# Shaping a minibinder around a helical patch of a YHS domain protein

A mostly hydrophobic patch on a helix gives a binder little polar chemistry to aim at. Nonpolar side chains must be buried against it, and the charged groups along its edge must find partners or stay in water. This was the problem posed by the target, a YHS domain-containing protein from an unclassified Stappia, whose sequence here may represent a single domain.

Target sequence: MAVIAATLATSDARAQDFATDTMSGYALGGHDPVAYFIVRRPREGLPRHEVRWGGTIWVFVNEGNQAAFEADPEIYAPHLAGCDPVALADGFVTAGNPRVFALYETRLLLFHSEINRFLFLADPKSQITAAEENAERQGCGGR

Starting binder, 82 residues: QDEEDEAKEAFIKVMREIIEAITDPELLRQAKELMEAILSSGLDGDQLERLLKKLDKILKQFKKKAKKRKKDRDEDEDEDDQ

Backbone model:
Amino acid sequence: MAVIAATLATSDARAQDFATDTMSGYALGGHDPVAYFIVRRPREGLPRHEVRWGGTIWVFVNEGNQAAFEADPEIYAPHLAGCDPVALADGFVTAGNPRVFALYETRLLLFHSEINRFLFLADPKSQITAAEENAERQGCGGR
Amino acid sequence: QDEEDEAKEAFIKVMREIIEAITDPELLRQAKELMEAILSSGLDGDQLERLLKKLDKILKQFKKKAKKRKKDRDEDEDEDDQ
Repeated sequence: MAVIAATLATSDARAQDFATDTMSGYALGGHDPVAYFIVRRPREGLPRHEVRWGGTIWVFVNEGNQAAFEADPEIYAPHLAGCDPVALADGFVTAGNPRVFALYETRLLLFHSEINRFLFLADPKSQITAAEENAERQGCGGR
Repeated sequence: QDEEDEAKEAFIKVMREIIEAITDPELLRQAKELMEAILSSGLDGDQLERLLKKLDKILKQFKKKAKKRKKDRDEDEDEDDQ
């Protein structure tokens, strides 16, 4: 009886993918989530600066970025668990590429393609609204 | 082949109109880079048609915003002439 309900509840684990690279196990393919906000470009982190959070492993360029993430990881983790918001708005789950990003309303967004990033930036309000409506159903986190 | 060429021609036309309507310099740069990438890499006809539908919607929104900005400027100028 309760097994079926518990199984449905565990589907949220996929929503915490955060563009994790299957080879390394690092979120964002090993890119530092804080660096996007500071230097406005993707930067690869170092294995000696790592944090386990959200079911994955995060790496950082330096101790300062690591400390910032540890203080409040949800500020820096990609919105929609790293799912492409344009694909989500269309009803599809597609992991974003850590090298194709935008900062929108203080959150990091990842896109599968530069096409999708352009489509988002041309009409961000409509796209993010539709993406967030689909996110819970599709397992792309709401946080 | 002829359908793919027609889709490419429509894409070029819509992107030029969008580029002419963009006021944000960074978005303009991305639009130009995107246009070049798509024309060089080649999307199939179905992909291009789906993209065209989204681009038509975007162009419509840009034209609506430009019309509103002109209206707001005209109203402000009339009040300032007092």

All structures and binding outcomes described here were computed, and none was measured in an assay.

The target presented I115, F118, L119, L121 and A122, bordered by the charged D90, E114, R117 and D123. In the starting model, binder helix 2 placed L27, A31 and L34 against F118, with L27 also reaching L121, and L34 and I38 meeting I115. Binder helix 3 covered L119 and A122 with L51, K54, I58 and F62, and K54 formed a salt bridge to D90.

Every mutation was made in the binder, and each variant was compared with its parent, the best design up to that point.

## Helix 2 and the adjoining loop, facing I115

L34->W, in helix 2, was predicted to be severely damaging. The leucine had rested against target I115 and F118, whereas the tryptophan variant could not be placed on the target with confidence. Although tryptophan is hydrophobic, its rigid double ring probably needed more room than this position offered.

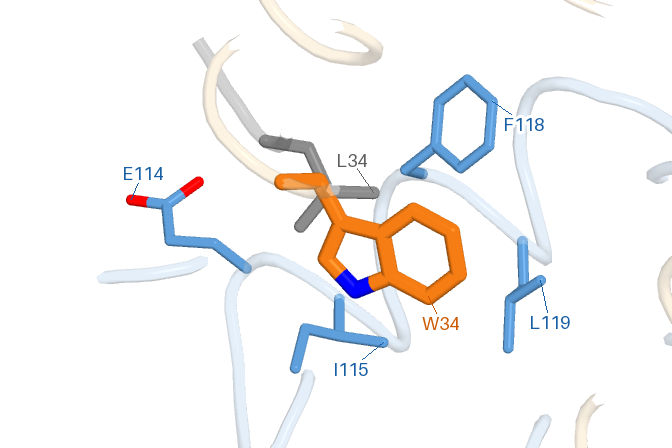
L34->W beside target E114, I115, F118 and L119, with the old side chain in gray, the new one in orange and target residues in blue. Each close-up shows one of several predicted models, with close polar atoms joined by dashes; the text counts only contacts that most of the models share.

I38->A, a turn farther along the helix, gave a poorer predicted binder. Isoleucine had reached target I115, but alanine kept no consistent contact with the target. A lone methyl group was apparently too short to cover that hydrophobic side chain.

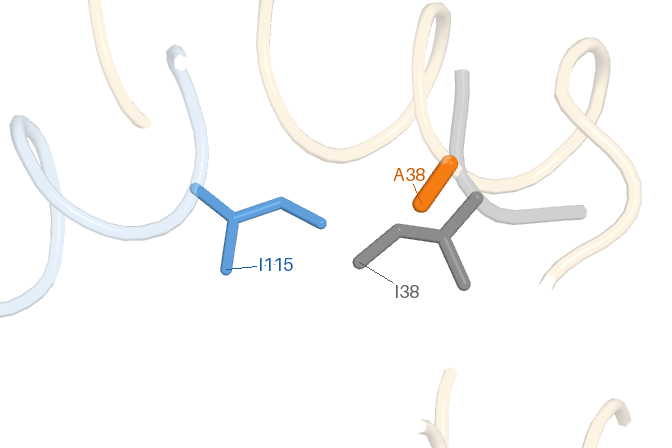
I38->A shown with target I115.

L34->Y + L43->F, in helix 2 and the loop after it, brought a large predicted loss. L34 had lain against target I115 and F118, while L43 only grazed I115. With both aromatics present, no reliable binding arrangement emerged. Crowding at position 34 would agree with the tryptophan result, though the loop mutation may have contributed.

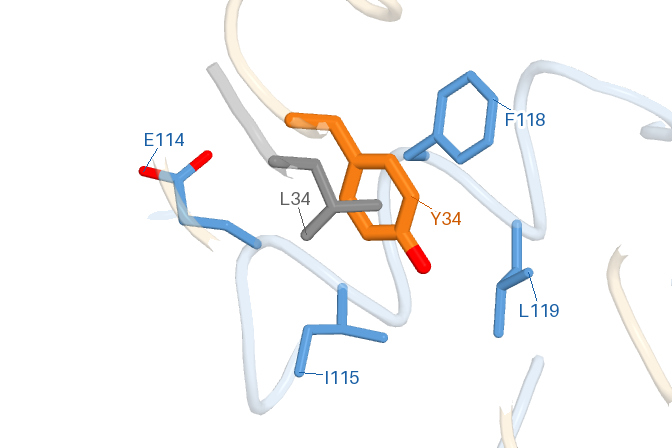
L34->Y with target E114, I115, F118 and L119.

## Helix 3 near D123

Q61->L + E77->L, both in helix 3, was predicted to boost binding. Q61 had made no lasting contact, but L61 settled against target D123, in the loop beside the hydrophobic patch. Position 77 stayed clear of the target with either residue. Leucine cannot pair with a carboxylate, so any benefit at 61 presumably came from extending the fitted surface, although the mutations were not tested separately. This variant became the parent.

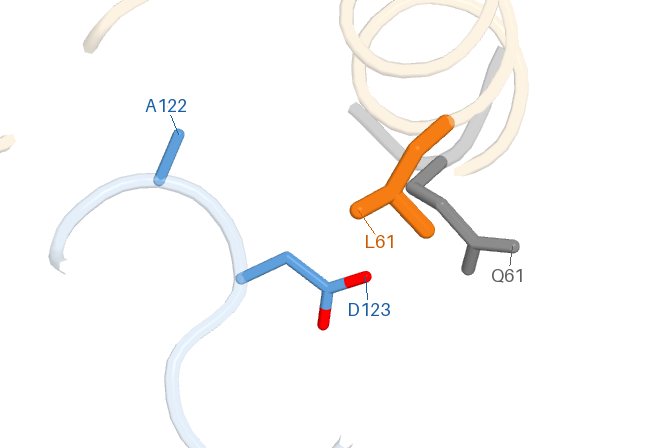
Q61->L next to target A122 and D123.

L61->I was predicted to diminish binding. Isoleucine still met target D123, but binder L51 lost its contact with L119 farther along the interface. Isoleucine branches closer to the backbone than leucine and is less favorable in a helix, so it may have altered how helix 3 sat. The contacts alone did not settle the cause.

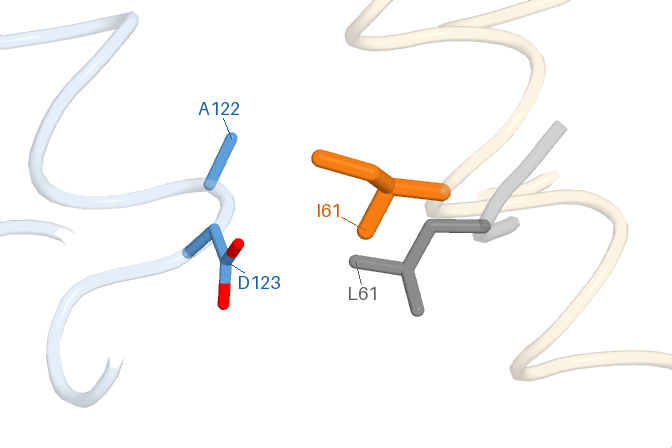
L61->I next to target A122 and D123.

## The binder surface around F118

A31->W, in helix 2, produced a far poorer predicted binder. The alanine had sat directly against target F118, and its replacement left the position of the binder uncertain. The small side chain had likely let the helix approach the aromatic ring closely, which a tryptophan would obstruct.

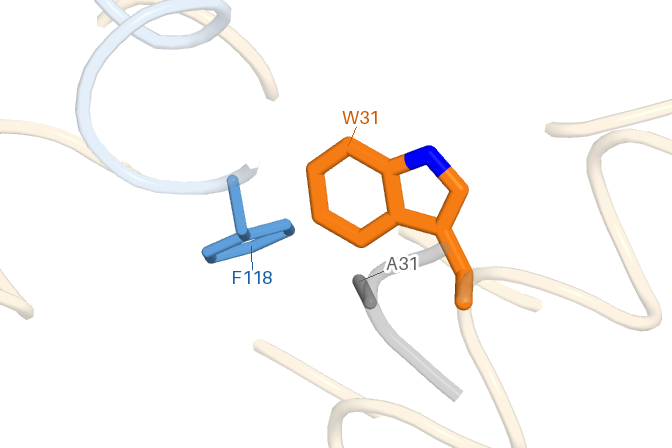
A31->W with target F118.

For A31->Q + F62->M, spanning helices 2 and 3, the prediction was again a steep loss. A31 had contacted target F118 and F62 had contacted A122, but the variant yielded no trustworthy complex. Glutamine added length and polarity beside the ring, while methionine replaced a broad, rigid surface with a flexible chain. Either could have been responsible.

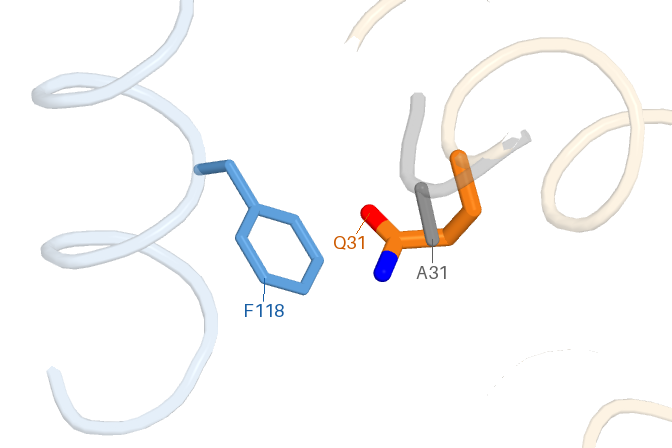
A31->Q near target F118, with the variant superimposed on the earlier design's pose.

Q30->W + F62->V, in the same two helices, was predicted to be highly damaging. Q30 had only brushed target R117, F118 and L121, whereas W30 lay against R117 and L121, and M15 of binder helix 1 gained contact with F118. The shorter V62, however, no longer reached A122. Losing that cover may have outweighed the additions, or the tryptophan may itself have fitted badly.

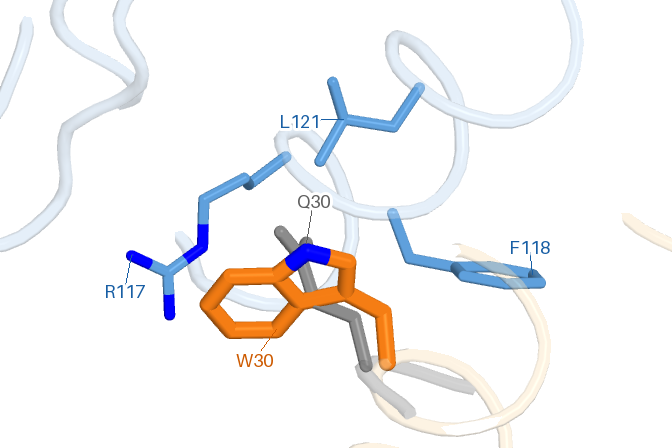
Q30->W with target R117, F118 and L121, the old binder superimposed on the new pose.

L34->F + L43->V was expected to diminish binding sharply. F34 retained the leucine's contacts with target I115 and F118, while V43 gave up the contact that L43 made with I115 in this parent. Every aromatic tried at 34 had now accompanied a large predicted loss, suggesting excess bulk, though here the shortened loop residue was another possible cause.

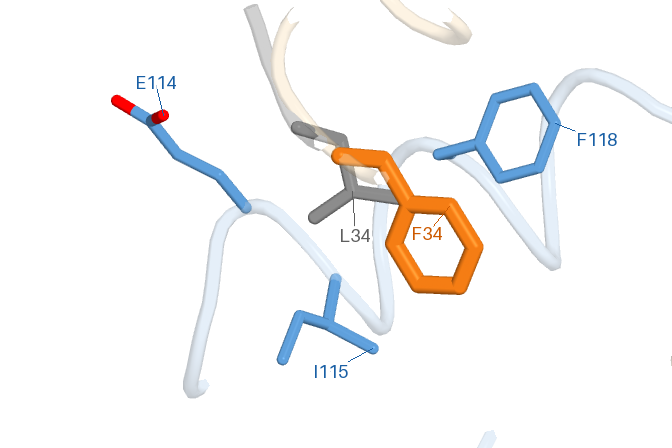
L34->F with target E114, I115 and F118.

L34->A gave a better predicted binder. Alanine still touched target I115 and F118, and the surrounding contacts were rearranged. I18 and I22 of binder helix 1 now reached F118, and L27 extended to A122, while L51 and I58 lost contact with L119. Removing bulk probably let the target ring nestle farther between the binder helices, consistent with the outcomes for aromatics at this position. A34 was carried forward in the new parent.

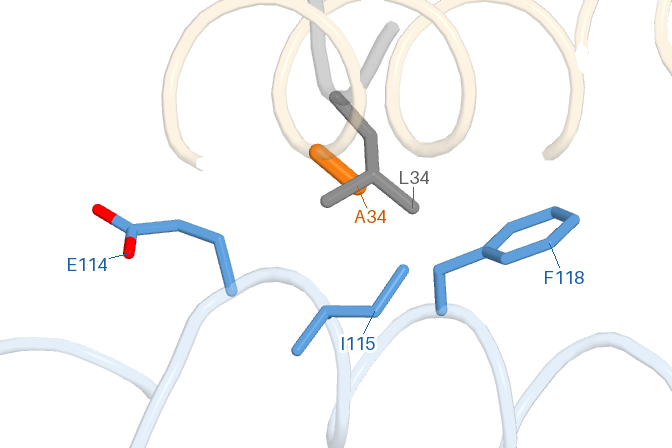
L34->A with target E114, I115 and F118.

L27->K + L55->M, in helices 2 and 3, led to a large predicted loss. L27 had bridged target F118, L121 and A122, while L55 made only glancing contact with I115, F118 and L119. No dependable model of the complex was obtained for the variant. Placing a charged amine among those nonpolar groups seemed the likelier cause, but the effect of methionine was not separated from it.

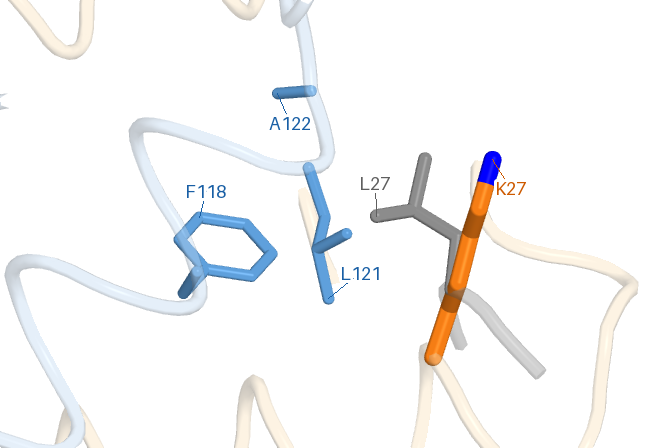
L27->K with target F118, L121 and A122.

A34->D + I58->Q, also in helices 2 and 3, made a much poorer predicted binder. Where A34 had met target I115 and F118, D34 contacted E114, R117 and F118, forming a salt bridge with R117 and a hydrogen bond to the F118 backbone. I58 had rested on A122, but Q58 only skimmed A122, D123 and Q127.

The binder also shifted on the target. Its M15 and I19 gained F118 and I18 gained A122, while I22 lost F118 and L27 lost both F118 and A122. The new polar bonds apparently could not repay the cost of stripping water from polar groups and disturbing the hydrophobic fit.

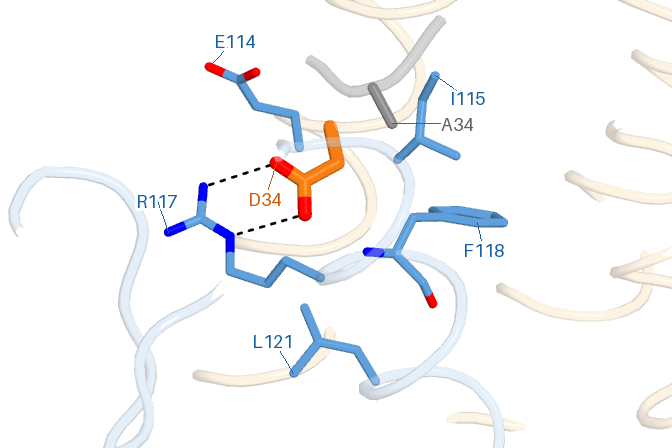
A34->D with target E114, I115, R117, F118 and L121.

Q30->A + I38->V, both in helix 2, was predicted to be advantageous. In this parent, Q30 had hydrogen-bonded to target R117 and lain against R117 and L121, whereas A30 only lightly touched F118 and L121. V38 preserved the contact with I115 that alanine had lost earlier, and binder I22 came away from F118. These contacts did not readily explain the gain. Smaller side chains may have seated the helix more comfortably, but neither mutation could be credited alone. Both were kept in the next parent.

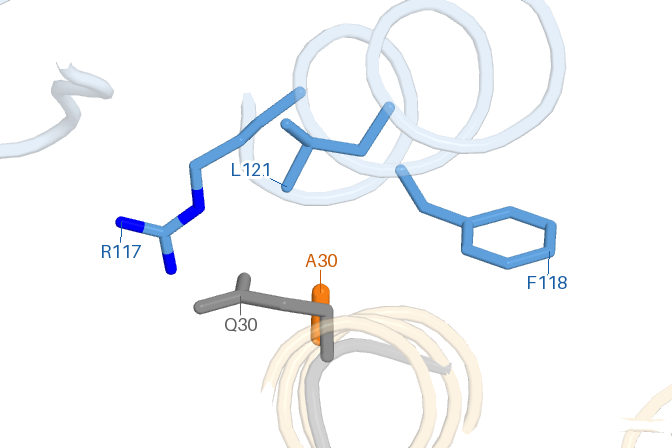
Q30->A with target R117, F118 and L121.

## The rim and the outlying binder positions

A37->Q + D80->L, in helix 2 and the C-terminal tail, was predicted to be tolerated, with no clear change. Q37 kept the alanine's contact with target E114 and added hydrogen bonds to the backbone of E114 and I115. Position 80 remained away from the target. Hydrogen bonds at an exposed edge compete with water, which may explain why the variant did not displace the parent.

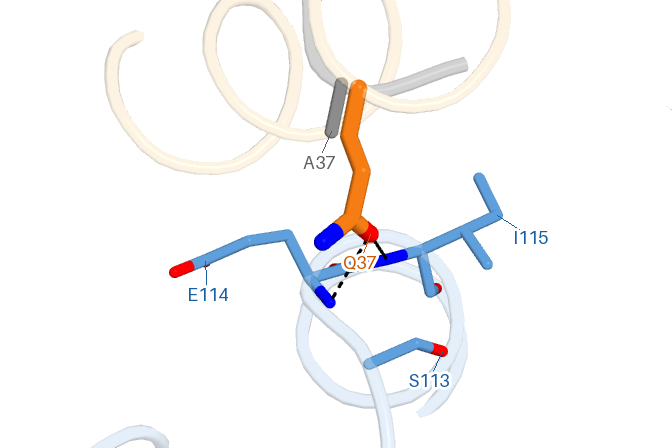
A37->Q with target S113, E114 and I115.

D46->P left predicted binding essentially unchanged. Neither residue at this position near the start of helix 3 engaged the target. Proline is often accommodated in the first turn of a helix, where its missing backbone hydrogen matters little.

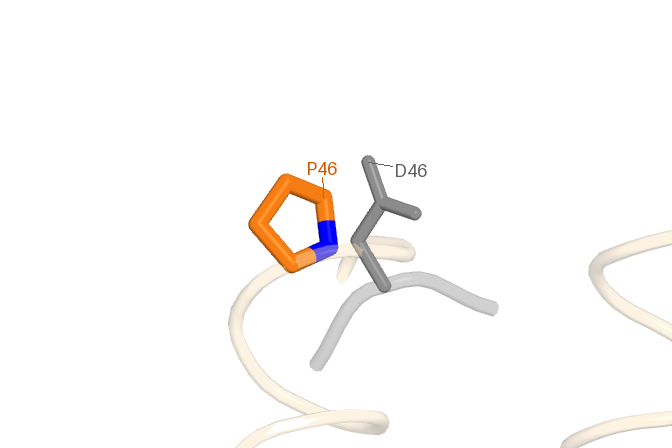
D46->P, with no target residue close enough to be drawn.

A37->Q + D81->R was about as good a predicted binder as the parent. Where alanine had touched target E114, glutamine met both S113 and E114 and hydrogen-bonded to the E114 backbone. Tail position 81 had no steady partner before or after. Once again, extra polar contact at this edge came without an evident benefit.

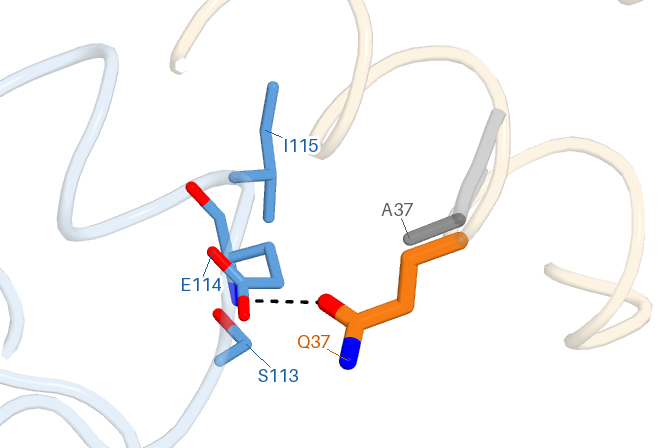
A37->Q with target S113, E114 and I115.

R50->V + Q82->N, in helix 3 and at the C terminus, brought neither a predicted gain nor a loss. Neither position held a contact with the target in either design, so the lost charge and shortened amide probably had little bearing on the interface.

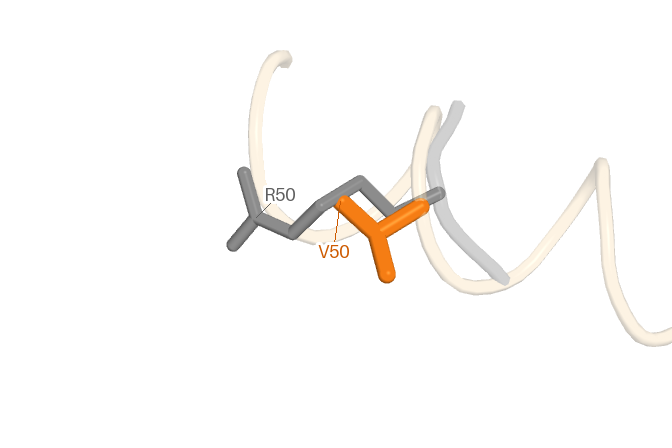
R50->V, with no target residue near enough to show.

E26->R + Q47->E, in helices 2 and 3, was predicted to be neutral. E26 had lacked a stable target partner, whereas R26 reached the backbone of target L103 with a hydrogen bond. Position 47 stayed out of contact. Restraining a long, flexible arginine may have cost about as much as the bond returned.

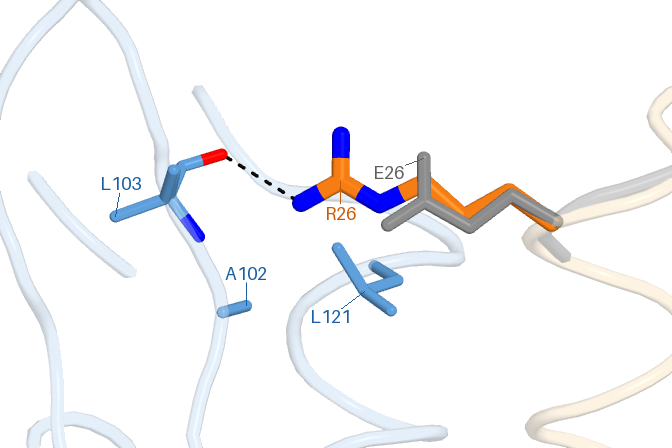
E26->R with target A102, L103 and L121.

D81->R alone was predicted to be tolerated, and the parent was retained. Neither aspartate nor arginine made lasting contact with the target, consistent with a tail position whose charge mattered little.

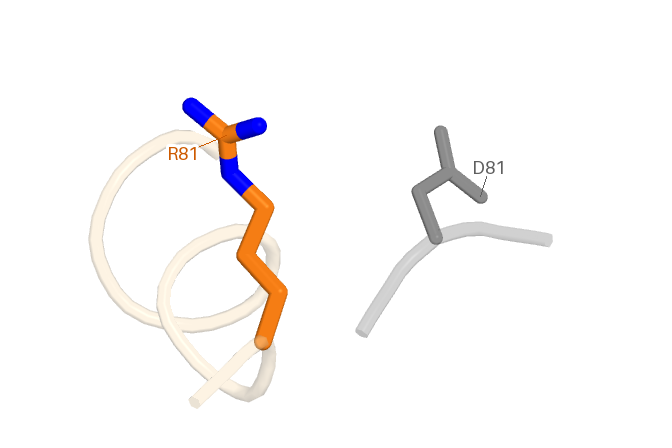
D81->R, with the old binder superimposed on the new pose and no target residue close enough to be drawn.

## The whole interface

The best design combined Q30->A + L34->A + I38->V + Q61->L + E77->L. It was a far better predicted binder than the starting design, and its interface was modelled with confidence.

Final sequence: QDEEDEAKEAFIKVMREIIEAITDPELLRAAKEAMEAVLSSGLDGDQLERLLKKLDKILKLFKKKAKKRKKDRDEDLDEDDQ

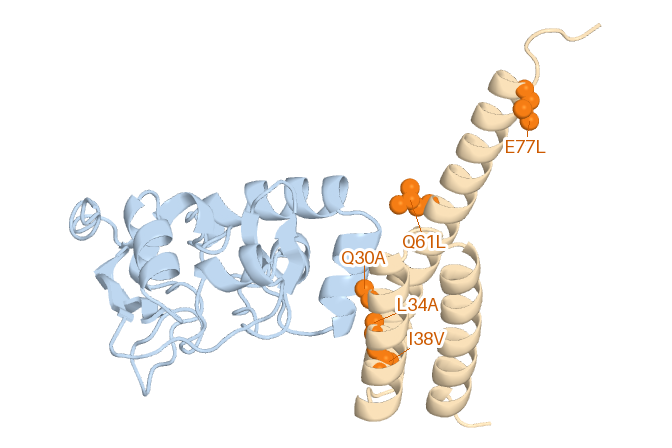
The final complex, with the target in pale blue, the binder in pale orange and side chains that differ from the start as orange spheres.

The predictions favor a close-fitting nonpolar pocket around target F118, lined in the final model by binder M15, I18, L27, A31, A34 and L55. Alanine was preferred at 31 and 34, and it was also present at 30 in the best design. L27 supplied a longer hydrophobic side chain spanning target F118, L121 and A122. Position 38 appeared to need enough reach to meet I115, which valine or isoleucine provided.

Along binder helix 3, the favored design covered target I115 and L119 with L51, and A122 with I58 and F62. Against D123, leucine at 61 was preferred to isoleucine. Its salt bridges lay at the border, from binder K54 to target D90 and from binder E33 to target R117, although neither was tested by mutation.

The predictions argue against bulky residues at 31 or 34 and against shortening 38 to alanine. On the less direct evidence of paired mutations, they also discourage polar or charged groups at 27, 31, 34 and 58, and replacing F62. Added rim hydrogen bonds and the changes tried in the tail offered no clear predicted advantage. What the models favor for this target is room for F118, with hydrophobic side chains just long enough to cover its neighbors.